The target is the regulatory protein RecX from Flavobacteriaceae: MRMIPEARDQIVTHLIQENYLNEERFAKSFARGKFRIKKWGRNRIINELKFRAISKHNIKTALAEIKESDYLETLDRLAENRLDNIKEANVQKRKRKLADYLLYRGWESHLVYGKIKELIK

The starting binder is a nanobody, numbered sequentially along its chain: QVQLQESGGGLVQPGGSLRLSCAASGDVDSIEEMGWYRQSPGKQRELVATIVGGDLTYHVYSVKGRFTISRENAKNAWYLQMNSLKPEDTGVYYCHALDSYDRNSWGQGTQVTVSS

In silico complex, binder last:
């Protein structure tokens, strides 16, 4: 079946637009799920979306789904819960174990060390 | 931690089909995401398709409609059905897993060559 060039161009443009909407839906669901269920910080979410070739635009859109107040509250609870389960008596070793845990999950270093200073005197 | 082994690669003509299989062993209950990546010589590994949990799937644009990722829970196996293969699909295909300890695991790869 022969198609005029203008109709072909509109079909290609529509398919490209459908792909970006499909990518956006995946990125939002991925970010929300990893933040809410796995308690990943933004650095880990960004890097994992980049690893999956998600565009900068859709990464930004996905991160916008996470309210800053919810983000900071989650860090507070995560850090407190983890600290309660660290079975290390040495203060400096407890700080290191908590920091390693939070940084691995992708929480920003300034937030992590600020929280540690607050929780472990 | 999980170990992954790919199979099903080979030489196929343009327009043909292949089904790649990924068998998982070890701590398979910890797997939260499985994906397929591919690599051409001299290029970085790129995502082809992934499935998060049981039902959140994503296929990159270049393979959408031609490739389908799926899981067979009873056999701890994941598949990539590849239809309408093109020469640009040629590369080494790697199975990937992300586990509940947030660790990435990779298989050793299987070669797919699409050529006349």
């Amino acid at each position: 079946m022969r198609m005029i060039p203008e109709a072909r161009d509109q079909i290609v443009t529509h398919l490209i637009q459908e792909n970006y909407l499909n990518e956006e839906r995946f990125a939002k669901s991925f970010a929300r799920g990893k933040f809410r269920i796995k308690k990943w910080g933004r650095n880990r979410i960004i890097n994992e979306l980049k690893f999956r070739a998600i565009s900068k635009h859709n990464i930004k859109t996905a991160l916008a789904e996470i309210k800053e107040s919810d983000y900071l509250e989650t860090l507070d609870r995560l850090a407190e819960n983890r600290l309660d389960n660290i079975k290390e008596a040495n203060v400096q070793k407890r700080k290191r174990k908590l920091a390693d845990y939070l940084l691995y999950r992708g929480w920003e270093s300034h937030l992590v060390y600020g929280k540690i200073k607050e929780l472990i005197k | 931690q999980v170990q992954l082994q790919e199979s099903g690669g080979g030489l196929v003509q343009p327009g043909g089909s292949l089904r790649l299989s990924c068998a998982a062993s070890g701590d398979v209950d910890s797997i939260e995401e499985m994906g397929w990546y591919r690599q051409s010589p001299g290029k970085q590994r790129e995502l082809v398709a992934t499935i998060v949990g049981g039902d959140l799937t994503y296929h990159v644009y270049s393979v959408k409609g031609r490739f389908t990722i799926s899981r067979e829970n009873a056999k701890n196996a994941w598949y990539l059905q590849m239809n309408s293969l093109k020469p640009e699909d040629t590369g080494v295909y790697y199975c990937h897993a992300l586990d509940s300890y947030d660790r990435n695991s990779w298989g050793q790869g299987t070669q797919v060559t699409v050529s006349s």

Every structure and outcome here is predicted by a model, and none comes from experiment.

## Candidate 1: D102Q

The binder's Asp102, in CDR3, forms salt bridges with the target's Lys38 and Arg105 and hydrogen bonds with its Trp40, Arg44 and Tyr104. The predicted verdict on D102Q is a greatly impaired binder relative to the parent, the best design so far. No reliable pose emerges, perhaps because this parent depends on the charge that glutamine removes.

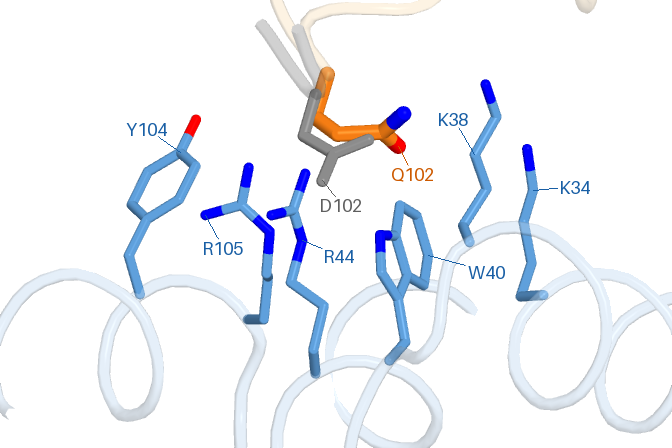
D102Q near the target's Lys38, Trp40, Arg44 and Arg105, with the old side chain gray, the new one orange and target residues blue. In every panel, a dashed line is a polar contact in that particular model; the text follows the consensus of the predictions, so the two can differ.

## Candidate 2: L56F

Leu56, in the binder's CDR2, rests against the target's Phe26 and Ser29. The L56F variant is predicted to bind less favorably than the parent. Its placement is uncertain, but a rigid ring may fit this helix surface less well than leucine.

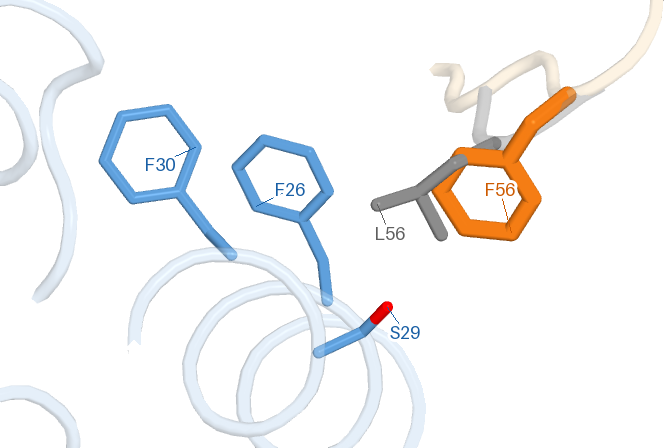
L56F beside the target's Phe26, Ser29 and Phe30.

## Candidate 3: Y101M

The binder's Tyr101, in CDR3, only grazes the target's Lys38 and Tyr104. With Y101M, the modelled complex is likely about as tight as the parent's. Methionine still brushes Lys38, while the binder's Asp102 loses its backbone hydrogen bond to Tyr104. The ring seems to contribute little.

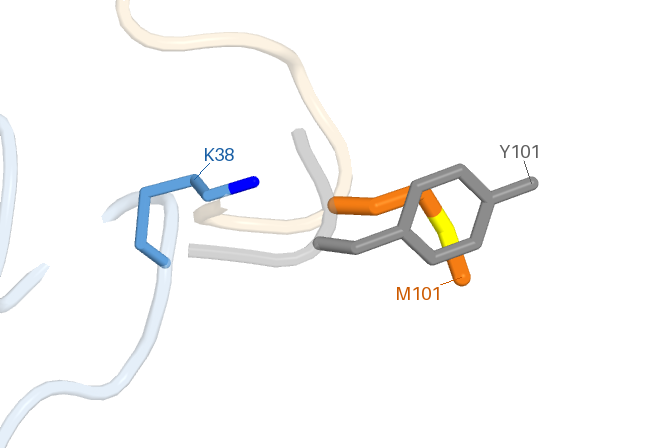
Y101M beside the target's Lys38.

## Candidate 4: E32T

Glu32, in the binder's CDR1, pairs with the target's Lys34 and Lys38. E32T yields a binder predicted to grip less firmly than the parent. The model cannot place it with confidence; short, neutral threonine presumably cannot replace the salt bridges.

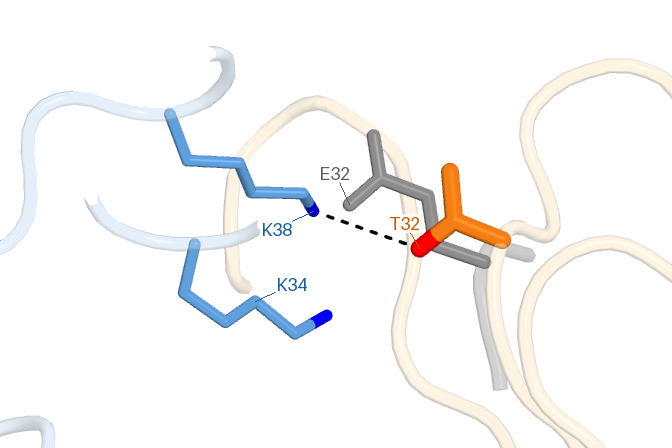
E32T near the target's Lys34 and Lys38.

## Candidate 5: V52L+G53L+S100I

In the binder's CDR2, Val52 touches the target's Phe26 and Phe30, and Gly53 makes no lasting contact. Ser100, in CDR3, has a backbone hydrogen bond to the target's Lys38. The computed verdict is a binder roughly equivalent to the parent.

Leu52 keeps both phenylalanines, Leu53 finds no steady partner, and Ile100 merely skims Lys38. The binder also loses contacts from Leu56, Leu98 and Asp102, so the added bulk seems to buy nothing overall.

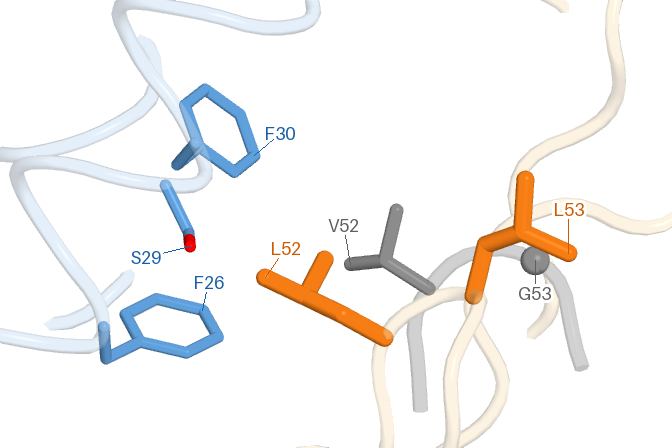
V52L+G53L near the target's Phe26, Ser29 and Phe30.

## Candidate 6: V52I+L98I+Y101A

The binder's Val52 meets the target's Phe26 and Phe30, Leu98 in CDR3 leans on Trp40, and Tyr101 lies at the fringe. This candidate is expected to bind about as favorably as the parent.

Ile52 preserves the packing, Ile98 leaves Trp40 and just reaches the target's Arg52, and Ala101 grazes Lys38. The binder's Asp102 loses its hydrogen bonds, and the contacts do not explain why that costs so little. Position 52 appears to accept several branched aliphatic residues.

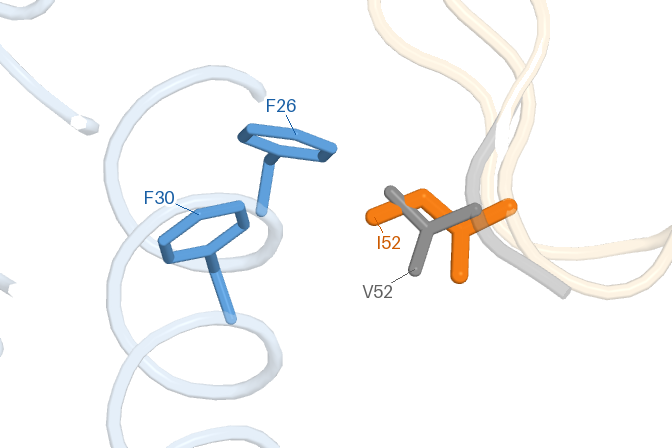
V52I against the target's Phe26 and Phe30.

## Candidate 7: Y58N

Tyr58, in the binder's CDR2, hydrogen bonds to the target's Glu23 and lies against Phe26 and Ile54. The Y58N complex is predicted to be far looser than the parent's. No dependable pose is found. Asparagine can form hydrogen bonds but probably lacks the reach and broad surface needed here.

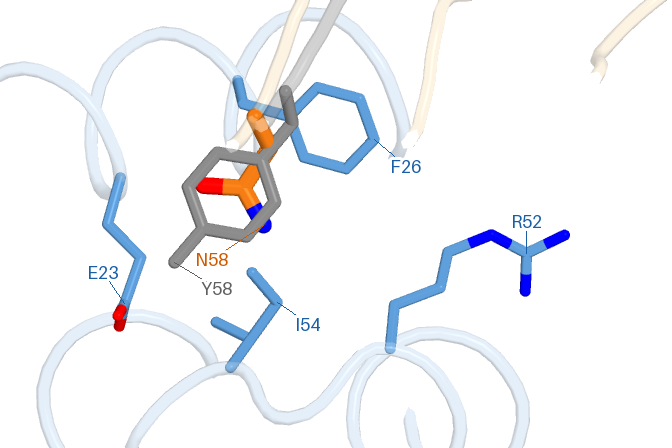
Y58N near the target's Glu23, Phe26 and Ile54.

## Candidate 8: E32D+L98E+D102E

The binder's Glu32 and Asp102 engage basic target residues, including Lys38, while Leu98 touches Trp40. These swaps yield a binder expected to grip far less firmly than the parent. Its pose is unresolved. A charge replacing leucine beside tryptophan could be costly, as could the altered reach of either acid, but the effects cannot be separated.

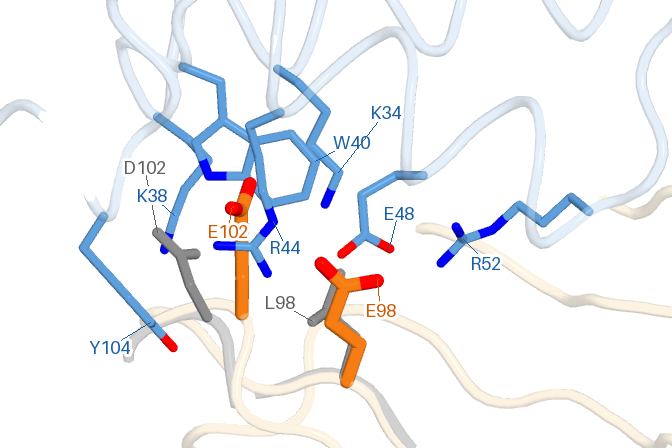
L98E+D102E laid onto the parent's pose, near the target's Lys38, Trp40 and Arg44.

## Candidate 9: L56S+Y101L+D102Y

The binder's Leu56 covers the target's Phe26 and Ser29, Tyr101 is peripheral, and Asp102 bridges to Lys38 and Arg105. The predicted verdict is a severely impaired binder. It has no trustworthy pose. Giving up nonpolar packing and salt bridges together may be responsible, though no single swap can be blamed.

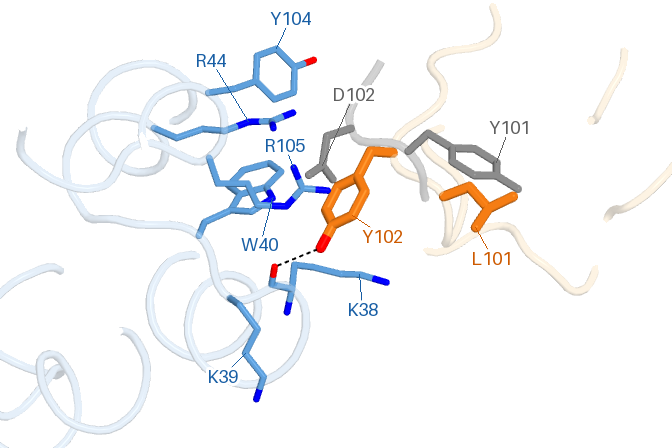
Y101L+D102Y near the target's Lys38, Trp40, Tyr104 and Arg105.

## Candidate 10: E33S

Glu33, in the binder's CDR1, forms a salt bridge with the target's Arg52. The E33S variant is computed to bind less favorably than the parent. The binding geometry is uncertain, but the result suggests that negative charge matters here.

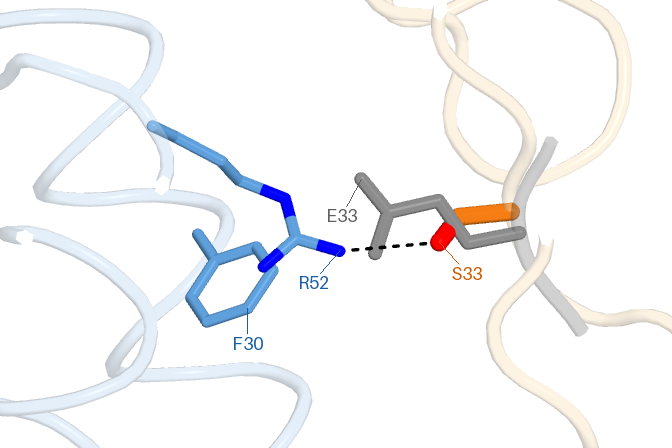
E33S near the target's Phe30 and Arg52.

## Candidate 11: Y58E

The binder's Tyr58 spans the target's Glu23, Phe26 and Ile54. With Y58E, the complex is expected to be much looser than the parent's. The model settles on no convincing pose. Like asparagine, glutamate gives up the ring, and it may also repel Glu23.

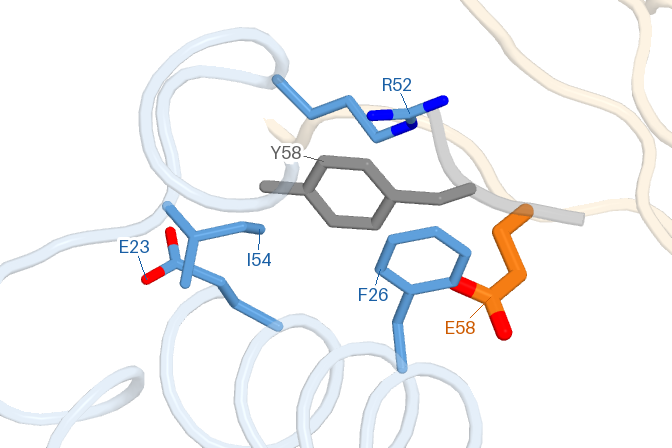
Y58E laid onto the parent's pose, near the target's Glu23, Phe26 and Ile54.

## Candidate 12: E33D

This swap shortens the binder's Glu33, the partner of the target's Arg52, while keeping its charge. E33D yields a binder predicted to grip more firmly, and it becomes the parent.

Asp33 pairs with the target's Lys34 instead. The binder's Tyr58 loses its contact with Ile54 and hydrogen bond to Glu23, but now touches the target's Asn22. The binder's His59 gains a backbone hydrogen bond to Asn22, and its Tyr61 meets the target's Glu18. The shorter acid may let the nanobody settle into a better position.

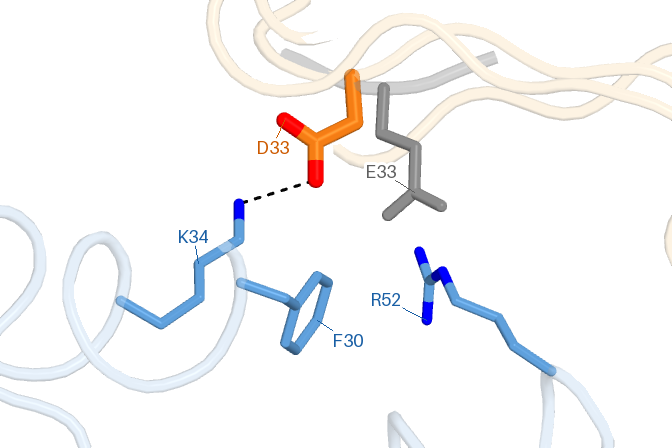
E33D near the target's Phe30, Lys34 and Arg52.

## Candidate 13: D102Q

In the new parent, the binder's Asp102 forms salt bridges with the target's Lys38 and Arg44 and contacts Trp40 and Tyr104. The computed verdict on D102Q is an impaired binder.

Gln102 hydrogen bonds to Trp40 and Arg44 and rests against both, as well as Tyr104. These neutral contacts apparently fail to repay the lost salt bridges, and the binder's Ser100 also lets go of Lys38.

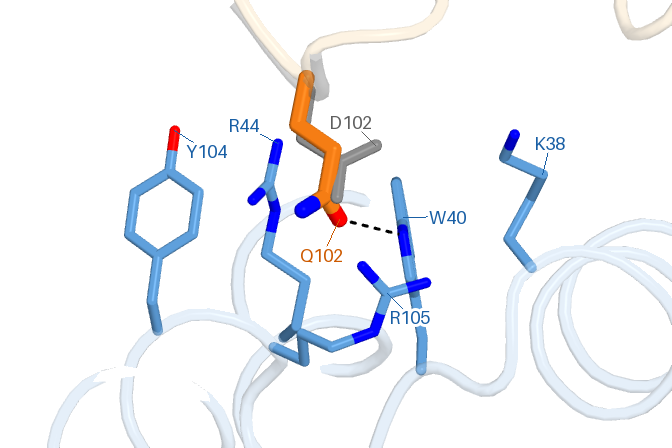
D102Q among the target's Lys38, Trp40, Arg44 and Tyr104.

## Candidate 14: E32D+M34V+D102Q

The binder's Glu32 and Asp102 both pair with the target's Lys38, Asp102 also pairs with Arg44, and Met34 in CDR1 makes no steady target contact. This candidate is predicted to bind more favorably than the parent, and all its swaps carry forward.

Asp32 retains the Lys38 bridge, Val34 remains without a partner, and Gln102 hydrogen bonds to Trp40, Arg44 and the backbone of Tyr104. The binder's His96 now touches the target's Phe51, and Tyr101 gains a backbone hydrogen bond to Tyr104. Since D102Q alone is predicted to be unfavorable, the CDR1 swaps presumably compensate or change its setting, but neither is tested alone.

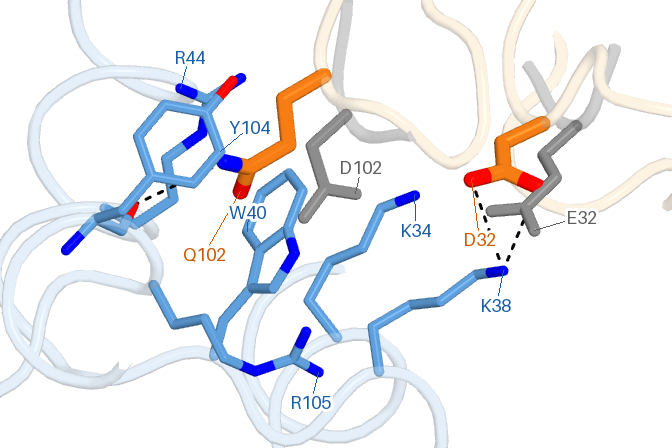
E32D+D102Q near the target's Lys34, Lys38, Trp40, Arg44 and Tyr104.

## Candidate 15: Q102N

The binder's Gln102 reaches the target's Trp40, Arg44 and Tyr104 with hydrogen bonds. The modelled Q102N complex is likely looser than the parent's. Asn102 still touches Arg44 and Tyr104 and has a backbone hydrogen bond to Tyr104, but the bonds to Trp40 and Arg44 are gone. The shorter amide probably loses these without adding useful packing.

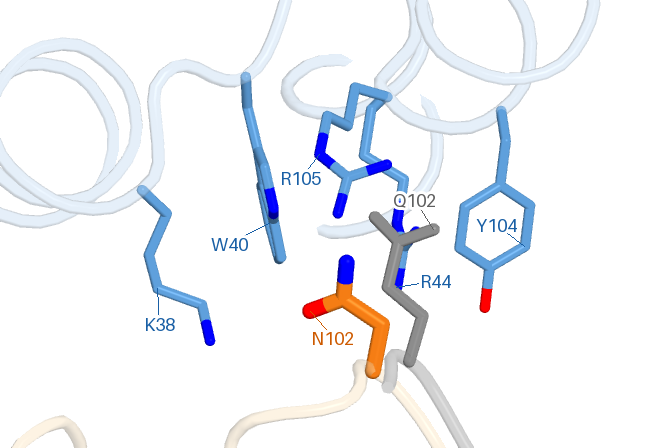
Q102N among the target's Trp40, Arg44 and Tyr104.

## Candidate 16: Q102I

Here a branched hydrocarbon replaces the binder's Gln102, whose amide bonds to the target's Trp40, Arg44 and Tyr104. Q102I yields a binder predicted to grip more firmly than the parent, and it is kept.

Ile102 nestles against Trp40, Arg44, Tyr104 and Arg105, with a backbone hydrogen bond to Tyr104. The aromatic rings and arginine stems plausibly offer enough nonpolar surface to outweigh the lost polar contacts. A close approach of like charges, the binder's Lys64 and the target's Arg25, also disappears.

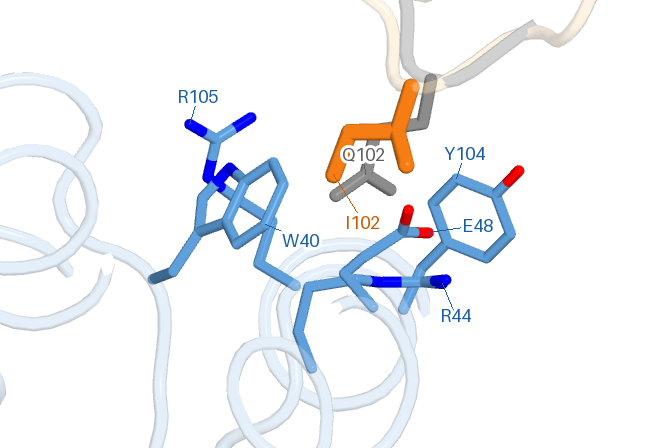
Q102I among the target's Trp40, Arg44, Tyr104 and Arg105.

## What the predictions favor

The best design carries E32D+E33D+M34V+D102I and is predicted to bind far better than the start: QVQLQESGGGLVQPGGSLRLSCAASGDVDSIDDVGWYRQSPGKQRELVATIVGGDLTYHVYSVKGRFTISRENAKNAWYLQMNSLKPEDTGVYYCHALDSYIRNSWGQGTQVTVSS

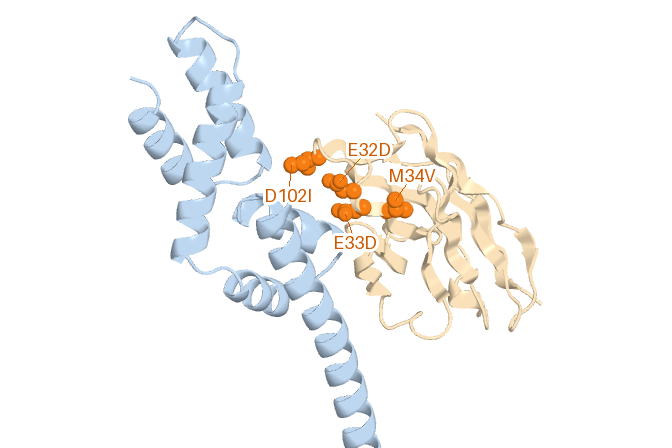
The whole final complex, with the target pale blue, the binder pale orange and side chains that differ from the start as orange spheres.

The predictions favor acids at binder positions 32 and 33, finally aspartates facing the target's Lys38 and Lys34. Around the target's Phe26 and Phe30, they favor Tyr58, Leu56 and a branched aliphatic residue at 52. The binder's Tyr37, His96 and Trp106 cover the target's Phe51, and Leu47 meets Arg52, though none of these is varied. Position 101 appears tolerant.

Position 102 depends on context. Aspartate beats glutamine in the earlier parents, while isoleucine, packed among the target's Trp40, Arg44, Tyr104 and Arg105, does best of those tried once CDR1 carries Asp32, Asp33 and Val34. The predictions argue against small neutral residues at 32 or 33, phenylalanine at 56, polar replacements for the ring at 58, and asparagine at 102.